A tryptophan on a helix, flanked by aliphatic side chains and an aromatic-rich loop, marks this site on a bacterial thymidylate kinase-like domain-containing protein. The binder is an 84-residue minibinder that faces it with a β-sheet. All structures here are predicted, and every binding outcome is computed from them, not measured.

Target: MLDANKKDRKKKNIPLIVEVAGLAGAGKTTLVRLMSQRMGRIFVGPELELRRINQIPIFVAQVTSLLPFLLQSCLTSRWFTWDELKAMAYLNGWTRILAQQATSQNMILLLDHGPIFKMATLNAFGPERLKKKGAEKWWNKMFEQWAHTLDMIIWLDAPNTILRDRINNRVQKHIVKGKPQQETEEFLTLYRKSFEEILAAMKSKSGPTFYQIDRASNSIENVVDEILYVLARNN

Starting binder: DDKVFTFYVFSDDDGDYKLWKFSNEDVTVFVEKTKKGLTILFIDKDGNALLFIFEYDEDGDIELVFVFVRNEDGDFVLIYEDEN

Modelled complex:
């Protein structure tokens, strides 16, 4: 089923599911919003929201498939937070939801908190049970199915000094906002390492096109223009 | 690869209470929705169980409050509690 949906979208040779990934402060959410406003074919991809009653069965199905892993994990150090459980449910089964939505004609789905973001966050900050030998099979399954589902990954990169300044100057709350400079640096370094590990694992699979943008030397407006140019050329 | 779920839904006349039962050959799941929150119980074919208890916040968004696992003696043991 997933393979058939991917093949149908690839026949058009248009990237249909695109994740914009980057550390906090890189501007990925703003970029996704601006792109969707500038091009009518570009839509922000859906998220799992359990306040929507029609998504309860979807969540149940995804946790059911994870149930053996979750039950075995009860004997380890800490349990999953709600955000981590939502991330695991998304990773496990949201490929089908995205593929179905993307098969609508002339639609590009942009993800700002997509599978790369979720995998990197779980890898960096998730419970230790995700790093144990029993989780390796689950990780490999995630890399395979998301490499098959994502058409393009856009990596917004910037030095930690730039990211730290942008985090501290923005209105939005963040875990490291207002923290000592050393603590912020350690957080960003750990998170960057995790993104790099996830991206390397994804590159080892045949699937998405990778495109890196240096946010230190480019304004958000220039980045929007560059990405829209890339997307137009591939049409 | 997808397993087929059989499900049943009960709802009261006011819509304040909903109960779902989902099942296939491997698992049975009960979902209970009230005004206060959501309770989800997963039971596998061997009798292992996970119980999730959620509450709605002020904005109507859902928060996970407790998770229990059923131990070898059949008792539910707390394995997660939201402290914030």
């Amino acid at each position: 089923m997933l393979d058939a949906n991917k093949k149908d979208r690839k026949k058009k040779n248009i990237p249909l599911i695109v994740e914009v990934a980057g550390l906090a402060g890189a501007g990925k959410t703003t970029l996704v919003r601006l792109m969707s406003q500038r091009m009518g074919r570009i839509f922000v991809g859906p998220e799992l929201e359990l306040r929507r009653i029609n998504q309860i069965p979807i969540f149940v199905a995804q946790v059911t498939s994870l149930l053996p892993f979750l039950l075995q994990s009860c004997l380890t150090s800490r349990w999953f937070t709600w955000d981590e459980l939502k991330a695991m449910a998304y990773l496990n089964g949201w490929t089908r939801i995205l593929a179905q939505q993307a098969t609508s004609q002339n639609m590009i789905l942009l993800l700002d908190h997509g599978p790369i973001f979720k995998m990197a966050t779980l890898n960096a900050f998730g419970p230790e049970r995700l790093k144990k030998k029993g989780a390796e099979k689950w990780w490999n399954k995630m890399f395979e199915q998301w490499a098959h589902t994502l058409d393009m990954i856009i990596w917004l990169d910037a030095p930690n000094t730039i990211l730290r300044d942008r985090i501290n100057n923005r209105v939005q709350k963040h875990i490291v906002k207002g923290k000592p400079q050393q603590e912020t640096e350690e957080f960003l370094t750990l998170y960057r390492k995790s993104f790099e590990e996830i991206l390397a694992a994804m590159k080892s699979k045949s699937g998405p096109t990778f495109y890196q943008i240096d946010r230190a030397s480019n304004s958000i407006e220039n980045v929007v223009d560059e990405i829209l140019y890339v997307l137009a050329r591939n049409n | 690869d997808d397993k087929v779920f059989t499900f049943y839904v009960f709802s009261d006349d006011d819509g304040d209470y909903k109960l779902w039962k989902f099942s296939n050959e491997d698992v049975t799941v009960f979902v209970e929705k009230t005004k206060k929150g959501l309770t989800i119980l997963f039971i596998d074919k061997d009798g292992n169980a996970l119980l999730f208890i959620f509450e709605y916040d002020e904005d109507g968004d859902i928060e996970l409050v407790f998770v229990f696992v059923r131990n070898e003696d059949g008792d539910f043991v707390l394995i997660y509690e939201d402290e914030n």

Mutations are always in the binder, and each mutant is made from and compared with the best design so far.

L64A shortens a strand 6 leucine that rests against that tryptophan, target W82. The call: predicted far worse. The mutant has no reliable docking position, probably because alanine leaves the large indole ring poorly covered.

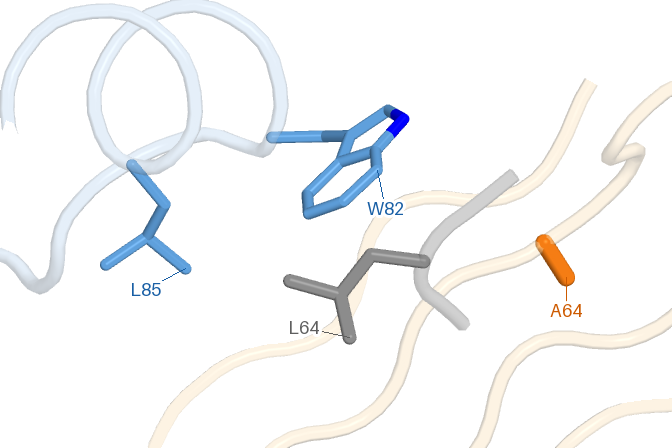
L64A is overlaid on the earlier pose near target W82 and L85, with the old side chain gray, the new one orange and target residues blue. In every panel, a dashed line is a polar contact in that particular model; a bond that most other predictions lack is treated as absent in the text.

V29M replaces a strand 3 valine touching target V60. The binder with V29M is a weaker predicted hit. Its placement becomes uncertain, and the long, flexible methionine may not fit where a compact side chain did.

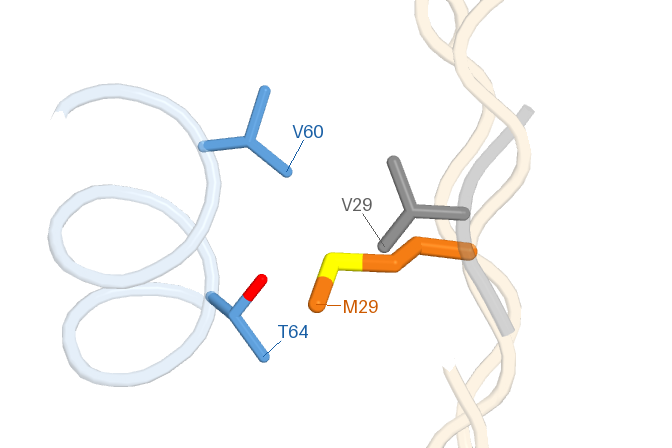
V29M is shown with target V60 and T64.

V29L changes the same contact with target V60. Taken on its own, it appears to strongly disfavor predicted binding. Again no dependable complex emerges. Leucine and methionine both lack valine's strand-favoring β-branch, so shape may matter beyond hydrophobicity.

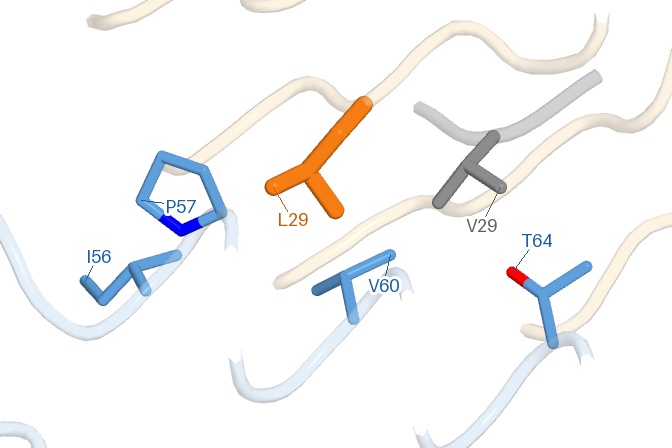
V29L is shown with target I56, P57, V60 and T64.

I62A+L64R+Y80E alters two residues lying against target W82, with I62 also making a backbone hydrogen bond to it, and a tyrosine touching target W79 and T81. The call: predicted far worse. The binder is not reliably placed. Stripping nonpolar cover from the tryptophans is a plausible cause, though the mutations cannot be separated.

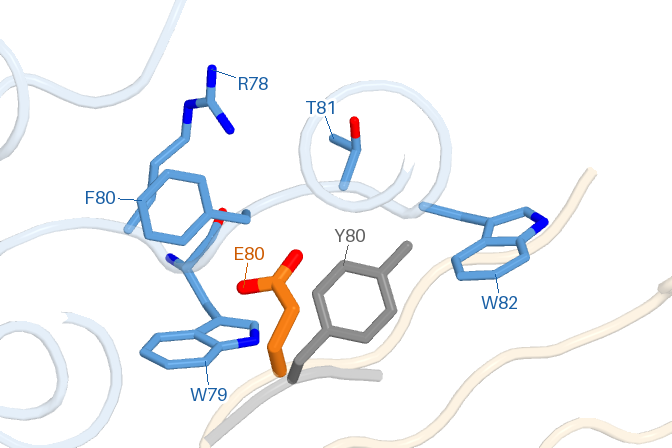
Y80E is overlaid on the earlier pose beside target residues R78 through W82.

K33Y replaces a strand 3 lysine that only grazes target I53. The binder with K33Y is a stronger predicted hit and becomes the best design so far. The tyrosine settles against I53, although binder V31 loses target I56. A ring probably offers this aliphatic helix end a broader surface than lysine does.

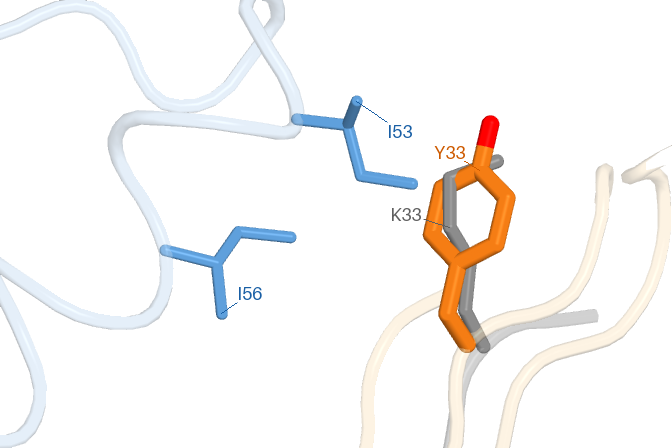
K33Y is shown with target I53 and I56.

L38F enlarges a strand 4 leucine in contact with target I56. Taken on its own, it appears to strongly disfavor predicted binding. The ring hardly reaches I56, and binder F5, K18 and F22 lose target T64, I53 and P57, respectively. The extra bulk may shift the sheet against the helix.

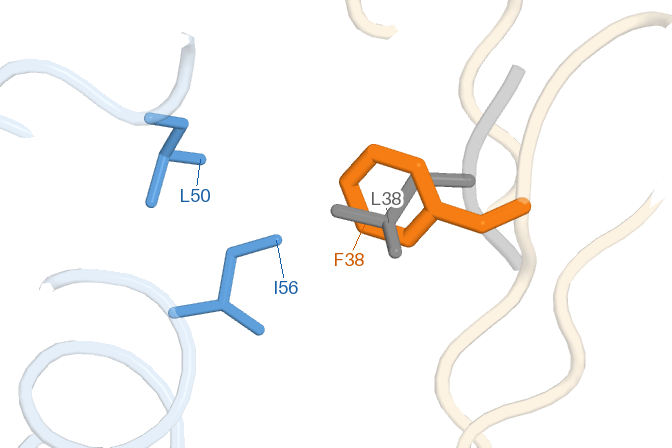
L38F is shown with target L50 and I56.

Y56W swaps a strand 5 tyrosine that brushes target L50 and R51. The call: no predicted difference. Tryptophan is just as peripheral, so its larger ring seems to add little, though binder I79 gains contact with target C74. The tyrosine stays.

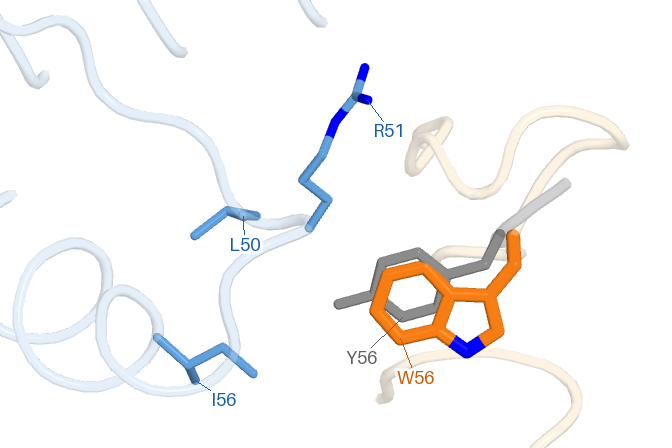
Y56W is shown with target L50, R51 and I56.

F5L+N48L+L64E changes residues touching target T64, L71 and W82, respectively. The binder with this set is a far weaker predicted hit, without a trustworthy binding position. A carboxylate against W82 is a likely liability, consistent with L64A, but the other mutations may contribute.

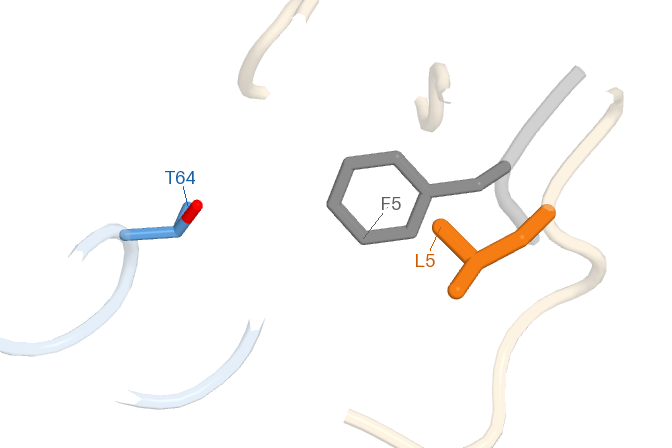
F5L is shown with target T64.

V29I+G60A+D61E alters the valine on target V60, a loop glycine skimming target R51, and the aspartate salt-bridged to R51. Taken together, they appear to strongly disfavor predicted binding. I29 reaches target V60 and T64, E61 keeps the salt bridge, and A60 remains marginal. Elsewhere, contacts are traded, with binder F5 and V27 leaving target T64 as F42 meets it. These changes do not clearly explain so large a drop.

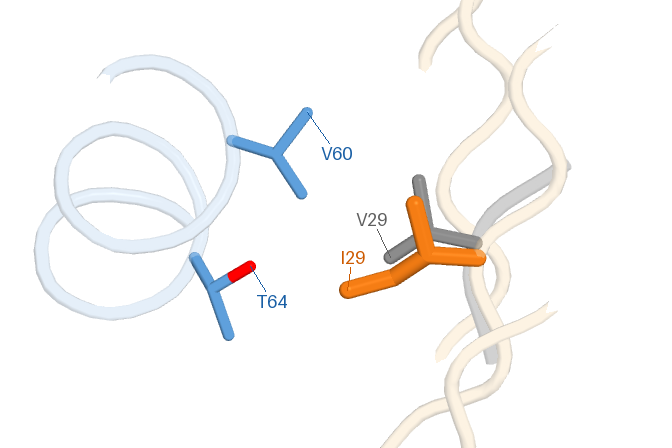
V29I is shown with target V60 and T64.

Y80K replaces the strand 7 tyrosine lying against target W79 and T81. The call: predicted better, and it is carried forward alongside K33Y. The lysine touches W79 but gives up T81. Its aliphatic stem and positive tip could both suit an indole ring, although the contacts alone do not account for the gain.

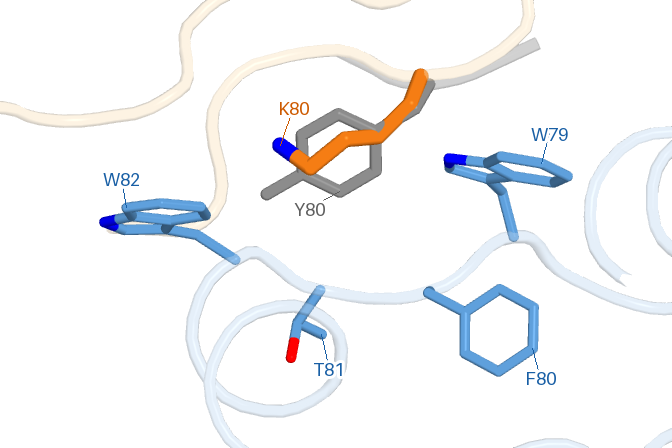
Y80K is shown with target W79, F80, T81 and W82.

F42L+V65F+D82Q changes a strand 4 phenylalanine touching target V60, V63 and L67, plus two residues with no lasting target contact. The binder with this set is a stronger predicted hit and is now the best design so far. L42 meets target V63, T64 and L67, while F65 reaches target T81, W82 and L85. Binder Q82 touches T81 and hydrogen-bonds to the backbone of target W82. Some contacts along the target helix also change partners. Fuller coverage around W82 plausibly helps, but no single mutation can be credited.

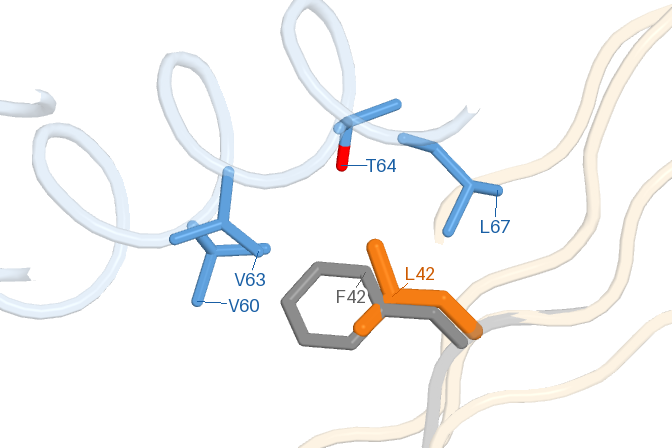
F42L is shown with target V60, V63, T64 and L67.

N24K replaces a strand 2 asparagine that makes no persistent contact. Taken on its own, it appears to disfavor predicted binding. The lysine only skims target A61 and T64. Binder W20 loses target P57 and F52 loses target V63, though V27 and V29 gain contacts. The charge may be a poor match for this uncharged stretch of helix.

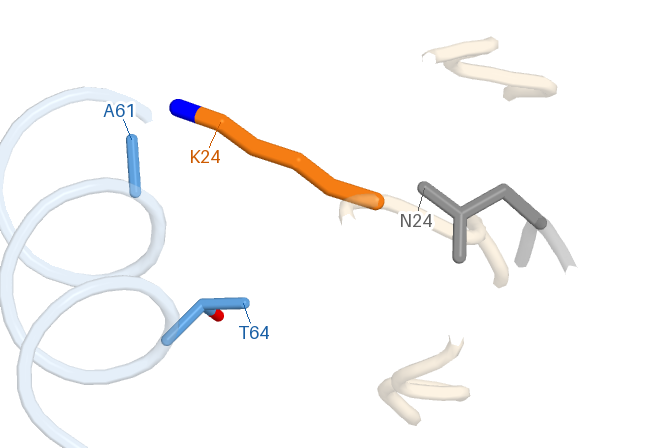
N24K is shown near target A61 and T64, with the old binder overlaid on the new pose.

W20F+F22L+V29S shrinks a tryptophan spanning target I53, I56 and P57, a phenylalanine on target V60, and a valine now only glancing off V60 and T64. The call: predicted worse. F20 keeps the same partners, L22 moves to P57, and S29 remains marginal. Binder V31 also loses V60, so thinner nonpolar cover over that valine may be the combined cost.

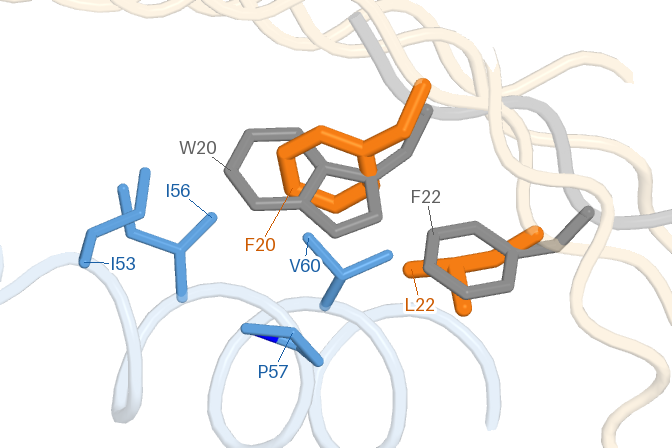
W20F and F22L are shown with target I53, I56, P57 and V60.

T6I changes a strand 1 threonine away from the interface. The binder with T6I is a comparable predicted hit and is not kept. Isoleucine does not engage the target either, which probably explains the indifference.

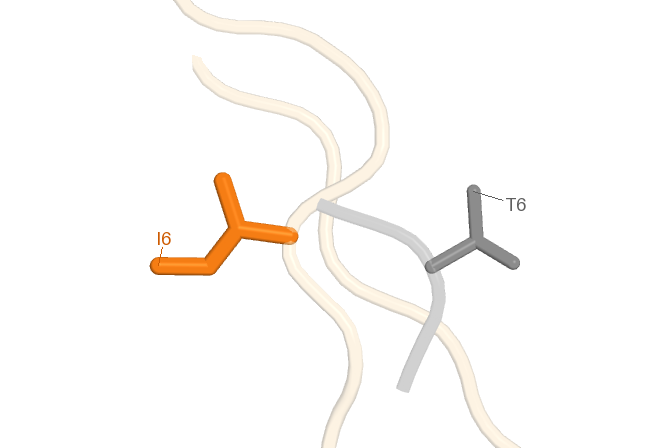
T6I is shown with the old binder overlaid on the new pose and no target residue near enough to draw.

L42V+N48F+K80N alters the leucine on target V63, T64 and L67, the asparagine on target L71, and the lysine, which now lies along target W79, F80 and T81 near the like-charged R78. Taken together, they appear to strongly disfavor predicted binding. No reliable docking remains. Shortening two contacting side chains while adding bulk at another may spoil the fit, but individual effects are unknown.

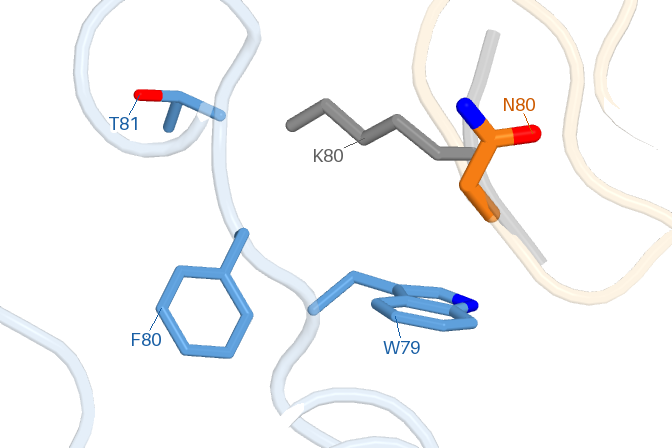
K80N is shown with target W79, F80 and T81.

D1S+Y8I+L19I changes residues with no regular target contact. The call: no predicted difference, and the set is not kept. The replacements also stay clear of the target, which likely explains the result, though binder V27 picks up target L67.

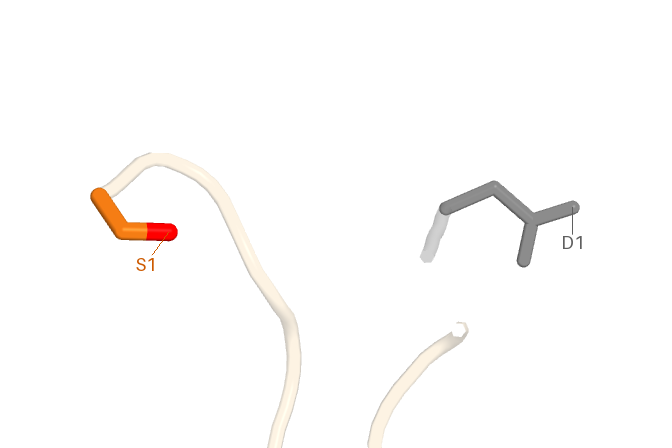
D1S is shown with the old binder overlaid on the new pose and no target residue within drawing range.

V27F+L50K+D59G changes a valine on target T64, a strand 5 leucine nestled among target L67, L70 and L71, and a loop aspartate with a backbone hydrogen bond to target R51. The binder with this set is a far weaker predicted hit and cannot be placed with confidence. Burying lysine among leucines is the most obvious suspect, though it is not tested alone.

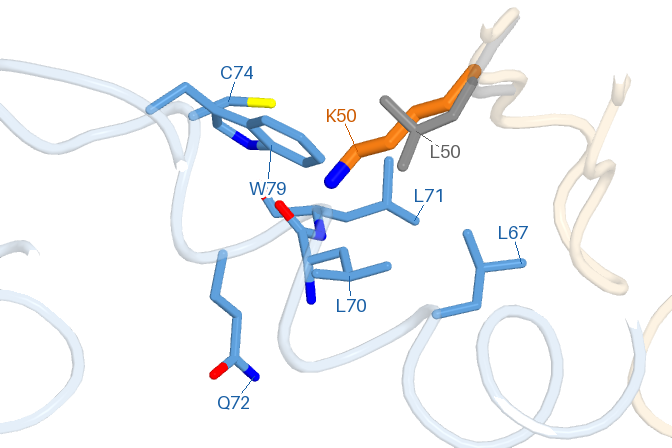
L50K is overlaid on the earlier pose among target L67, L70, L71, Q72, C74 and W79.

The best design overall carries K33Y+F42L+V65F+Y80K+D82Q. Its modelled interface is confident, and it is predicted to bind far better than the start.

Final binder: DDKVFTFYVFSDDDGDYKLWKFSNEDVTVFVEYTKKGLTILLIDKDGNALLFIFEYDEDGDIELFFVFVRNEDGDFVLIKEQEN

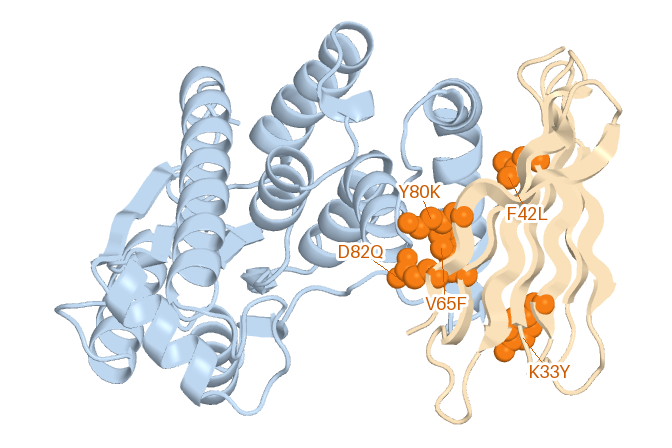
The whole final complex shows the target in pale blue, the binder in pale orange and side chains that differ from the start as orange spheres.

The predictions favor a broad, closely fitted nonpolar face along the target's helical stretch from I53 to C74. Aromatics at binder 20 and 33 suit target I53 and I56, with phenylalanine at 22 over target V60. The best design has leucines at binder 38, 42 and 50 along the helix, and F52 and F54 reaching toward target W79, W82 and L85. Around target W82, the predictions favor retaining binder I62 and L64, with F65 and Q82 added as part of a set with L42. Polar groups fit at the edges: lysine at binder 80 beside target W79, and D59 and D61 by target R51.

The changes to avoid are alanine at binder 64, phenylalanine at 38, methionine or leucine at 29, and lysine at 24. Charges at binder 50 or 64 and smaller side chains across strand 2 also look unfavorable, though that evidence comes only from combined mutations.